A tryptophan on a target helix, with a phenylalanine and a proline on the loop before it, marks this site on an actinomycete methyltransferase. The binder is a 73-residue helical miniprotein. Every structure and outcome here is a computational prediction, and none comes from an assay.

Target: MRRYVFVRHDDVIRERHPSATEDVHFAQAVVSAVLDDLTQPGDRVLDPFAGFGTTLCVAERNDRVATGVELMPERCSVIRETAPNSVVVQGDSRRLLDLVDGPFDLVLTSPPYMTATNHPQDPFEAYEQLGATYDRYLDELTDVVRQAASLLRPTGHVVLNVANIAAEDHFTPLAWDVARAVSRVATLRQDVVVCSDHPLADLAGDYLLVFTPR

Starting binder: SAFQEFMEIVMKYQRKLRELMRKGGSREELYKLMLEAYKEFQQFLKENPENADEYQYLQYDQMSKMYIAYYSR

Each step mutates the reference, meaning the best design so far, and is compared with it. Mutations are always in the binder.

## Step 1: Positions 27 and 67

Q: What follows from R27K in helix 2 and Y67V in helix 3?

A: Predicted binding is greatly reduced. Binder Tyr67 lies against target Pro173, Trp176 and Asp177, with hydrogen bonds that include Asp177 and Arg180. Valine, short and nonpolar, keeps only Trp176, which probably explains much of the loss. Position 27 also moves its salt bridge from target Asp135 to Asp177.

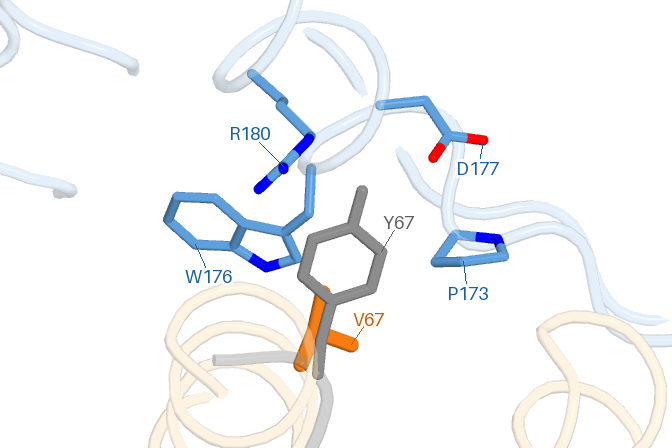
Y67V near target Pro173, Trp176, Asp177 and Arg180, with the old side chain gray, the new one orange and the target blue. These views use one predicted model apiece and draw its polar contacts as dashes; a bond that most other predictions lack is treated as absent in the text.

## Step 2: Positions 1 and 60

Q: How do S1M at the N-terminus and Y60Q in helix 3 fare?

A: They greatly reduce predicted binding. Binder Tyr60 covers target Val193, Ala204 and Gly205, while Ser1 has no steady partner. The mutant cannot be placed reliably on the target, so contacts cannot show the cause.

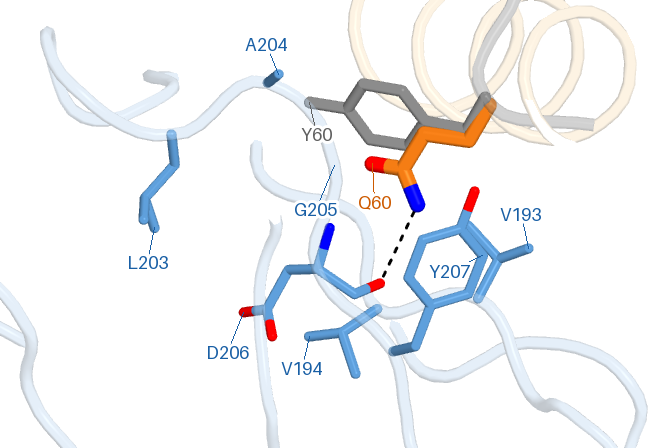
Y60Q beside target Val193, Ala204, Gly205 and Tyr207.

## Step 3: Positions 60 and 64

Q: What about Y60A and S64G, both in helix 3?

A: Predicted binding is essentially unchanged. Alanine still touches target Val193 and keeps the backbone hydrogen bond to Tyr207, so the ring seems dispensable. Glycine only grazes target Trp176, where serine rested.

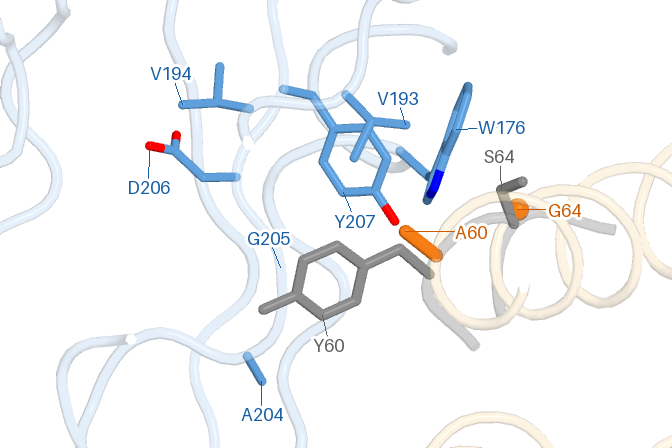
Y60A and S64G near target Trp176, Val193 and Tyr207.

## Step 4: Positions 34 and 60

Q: What happens with M34E in helix 2 plus Y60L?

A: Predicted binding is reduced. Glutamate trades methionine's contact with target Pro173 for Trp176 and holds a charge against Phe171, which is probably costly. Leucine loses the backbone bond to target Tyr207, so either mutation could be responsible.

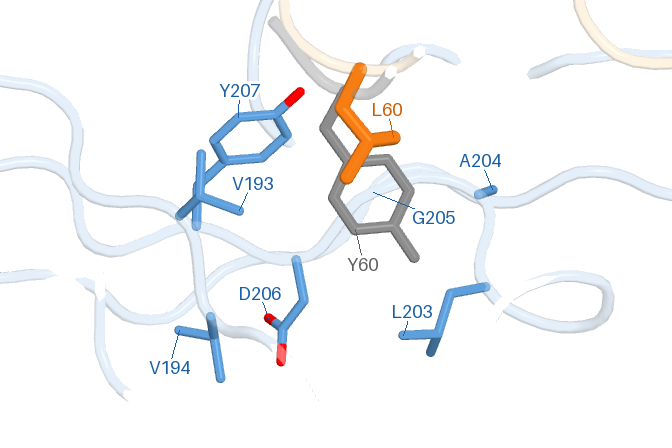
Y60L beside target Val193, Gly205 and Tyr207.

## Step 5: Positions 31 and 34

Q: What do Y31N and M34L do in helix 2?

A: They improve predicted binding and are carried forward. Asparagine keeps tyrosine's contact with target Pro173 but loses its hydrogen bond to Asp177. Leucine shifts from methionine's target partners, Phe171 and Pro173, to Phe171 and Trp176, and binder Met63 now reaches Trp176 too. Hydrophobic cover of both rings is a plausible cause, though neither mutation is tested alone.

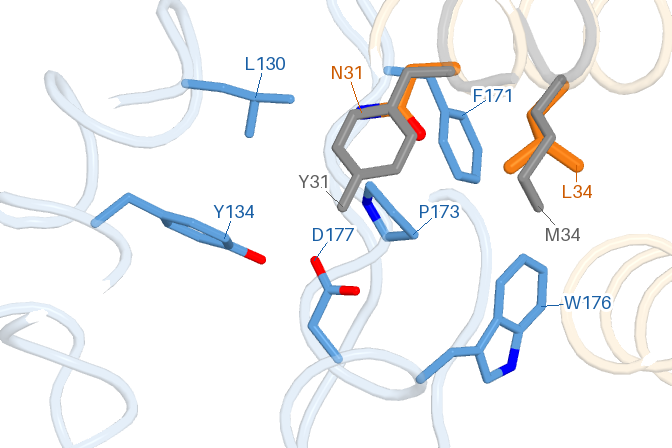
Y31N and M34L near target Phe171, Pro173, Trp176 and Asp177.

## Step 6: Positions 53 and 60

Q: How does D53V combine with Y60A in helix 3?

A: Predicted binding is improved, and both join the reference. Valine replaces a charge against target Phe6 and adds contact with Cys195, a likely better match for these nonpolar residues. Alanine keeps target Val193 and the backbone bond to Tyr207. Step 3 points toward valine as the contributor, without proving it.

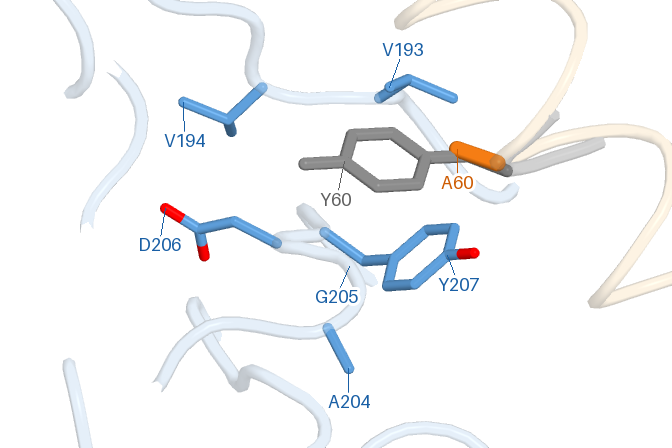
Y60A beside target Val193, Gly205 and Tyr207.

## Step 7: Positions 52 and 61

Q: What comes of A52I and D61K in helix 3?

A: The pair improves predicted binding and becomes part of the reference. Where aspartate had no steady partner, lysine forms a salt bridge with target Asp191 and leans on Val193. This likely outweighs binder Tyr57's lost hydrogen bond to target Arg3. Neither alanine nor isoleucine at 52 makes lasting contact.

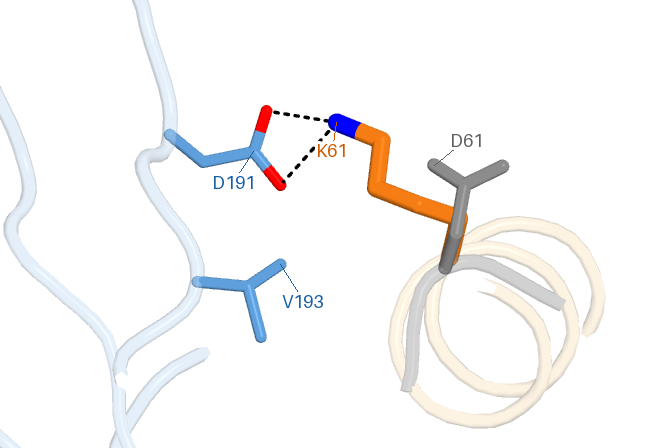
D61K beside target Asp191 and Val193.

## Step 8: Positions 34 and 71

Q: What is the effect of L34I and, in helix 3, Y71L?

A: Predicted binding is reduced. Isoleucine, branched nearer the backbone, keeps target Phe171 but loses Trp176, suggesting that shape matters here. Leucine at 71 still meets target Arg180, but binder Tyr67 rests less closely on that arginine, so the blame may be shared.

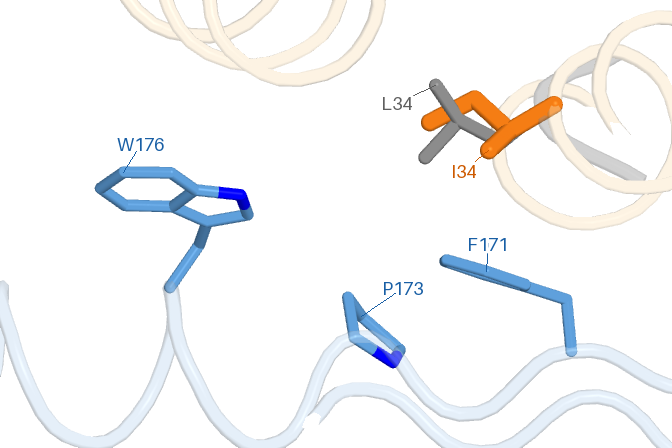
L34I near target Phe171, Pro173 and Trp176.

## Step 9: Positions 39 and 67

Q: How does the design respond to K39S in helix 2 with Y67R?

A: Predicted binding is sharply reduced. Arginine reaches target Pro173 and Trp176 and pairs with Asp177, but brings positive charge close to Arg180, where tyrosine made a hydrogen bond. Repulsion and the missing ring are likely culprits. Serine also drops lysine's bond to the target Glu168 backbone.

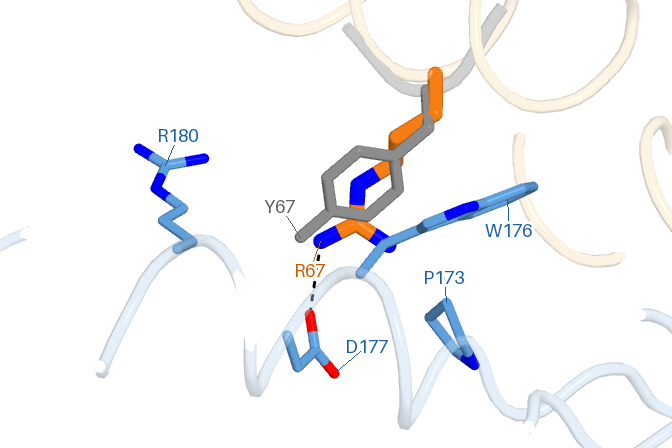
Y67R among target Pro173, Trp176, Asp177 and Arg180.

## Step 10: Positions 42 and 64

Q: What results from Q42A in helix 2 with S64G?

A: Predicted binding stays about level. Alanine gives up glutamine's faint touch on target Pro199, and glycine again loosens contact with Trp176. Neither original contact appears to contribute much.

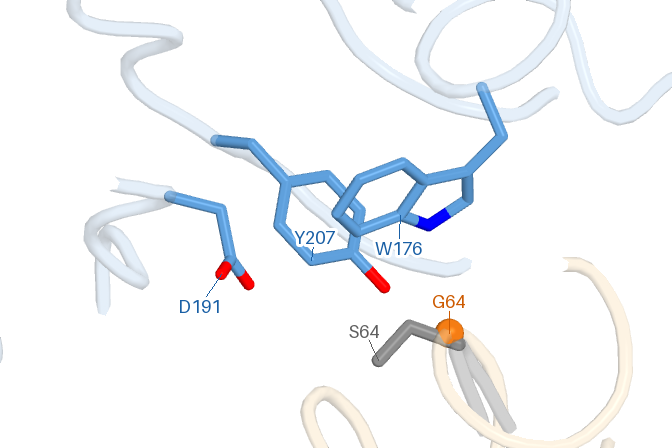
S64G near target Trp176, Asp191 and Tyr207.

## Step 11: Positions 31 and 52

Q: How do N31S and I52V compare with the reference?

A: Predicted binding is effectively unchanged. Serine exchanges asparagine's contact with target Pro173 for a hydrogen bond to the Phe171 backbone, while binder Arg27 picks up Pro173, perhaps compensating. Valine, like isoleucine, finds no steady partner.

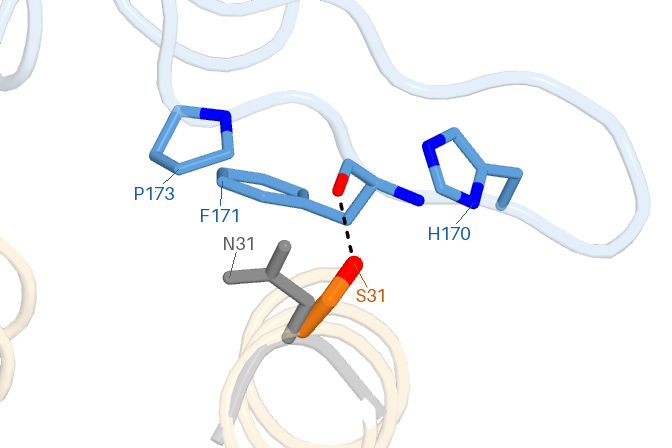
N31S near target His170, Phe171 and Pro173.

## Step 12: Positions 35 and 64

Q: What about L35F in helix 2 together with S64E?

A: They leave predicted binding much the same. Phenylalanine keeps leucine's contacts with target Asp169, His170 and Phe171 and adds Ala166. Glutamate stays on target Trp176 but approaches the like-charged Asp191. A gain and a penalty may cancel, or both may be negligible.

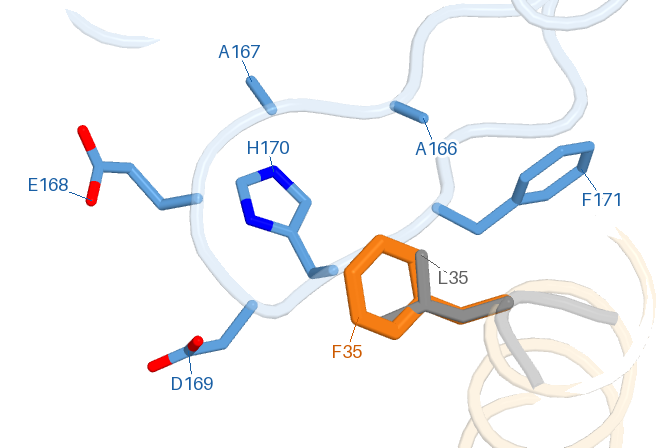
L35F along the target loop from Ala166 to Phe171.

## Step 13: Positions 39 and 52

Q: What happens with K39T and I52L?

A: No clear change in predicted binding follows. Threonine loses the bond to the target Glu168 backbone, and leucine gains contact with Asp197. Lysine thus seems expendable, supporting Y67R as the main problem in step 9.

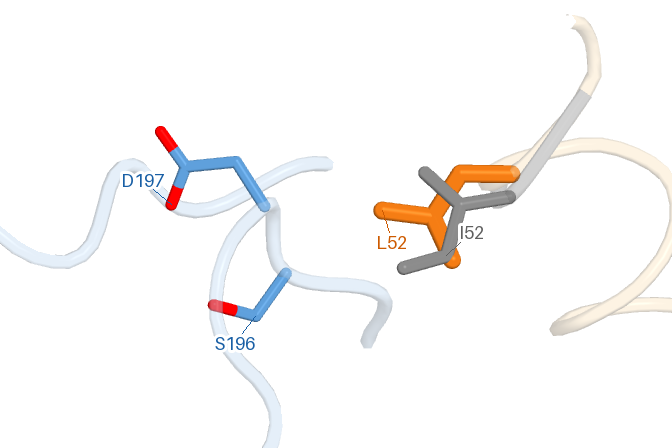
I52L near target Ser196 and Asp197.

## Step 14: Positions 52 and 60

Q: What do I52V and A60M bring?

A: Predicted binding is about unchanged. Valine now touches target Pro199, while methionine adds Gly205 and Asp206 to alanine's contacts and keeps the Tyr207 backbone bond. Extra bulk at 60 apparently earns little.

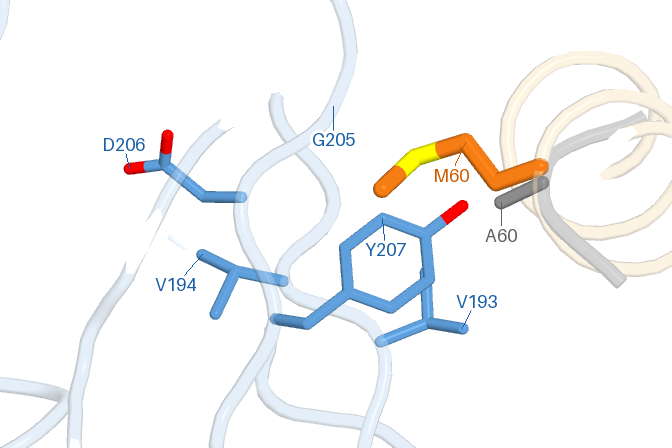
A60M beside target Val193, Gly205, Asp206 and Tyr207.

## Step 15: Positions 53 and 56

Q: How do V53A and Q56R fare in helix 3?

A: They reduce predicted binding. Alanine keeps target Phe6 but loses valine's contacts with Tyr4 and Cys195. Arginine preserves glutamine's bond to the target Ser196 backbone but leaves Cys195 for Pro199. Uncovering this patch probably hurts, with either mutation implicated.

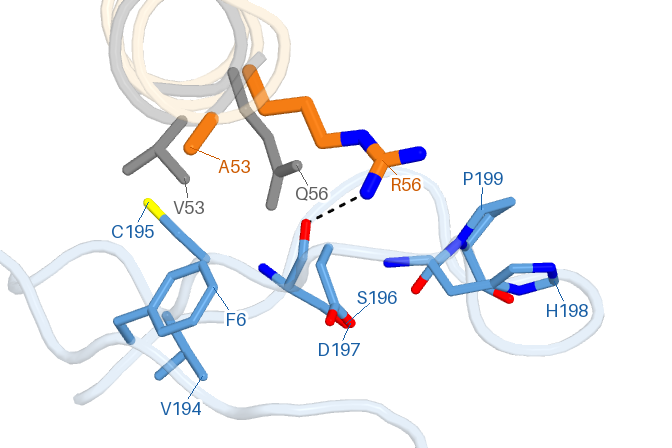
V53A and Q56R near target Phe6, Cys195, Ser196 and Pro199.

## What the predictions favor

The best design is the reference from step 7, carrying Y31N, M34L, A52I, D53V, Y60A and D61K. Its predicted binding is greatly improved over the start, and its interface is modelled with confidence.

Final binder: SAFQEFMEIVMKYQRKLRELMRKGGSREELNKLLLEAYKEFQQFLKENPENIVEYQYLQAKQMSKMYIAYYSR

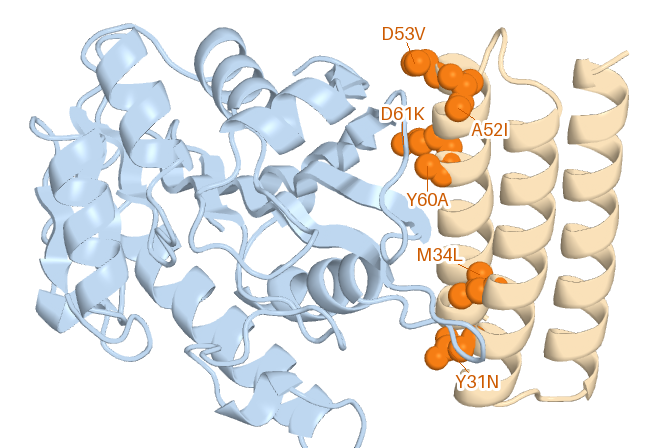
The final complex, with the target pale blue, the binder pale orange and side chains that differ from the start as orange spheres.

Around target Phe171 and Trp176, the predictions favor leucine at binder position 34 and tyrosine at 67, whose ring and hydroxyl suit the neighboring Pro173, Asp177 and Arg180. Binder Leu35, Tyr38 and Met63 complete the hydrophobic cover, though the last two are never varied.

Along the target's strands, they favor valine at 53 and glutamine at 56 against Cys195, and lysine at 61 opposite Asp191. Alanine suffices at 60, where the backbone bond to target Tyr207 seems more important than size. Positions 31, 39, 42, 52 and 64 appear tolerant.

With the caution that every mutation is tested in a pair, the predictions argue against valine or arginine at 67, glutamate or isoleucine at 34, glutamine or leucine at 60, and changes that uncover target Cys195.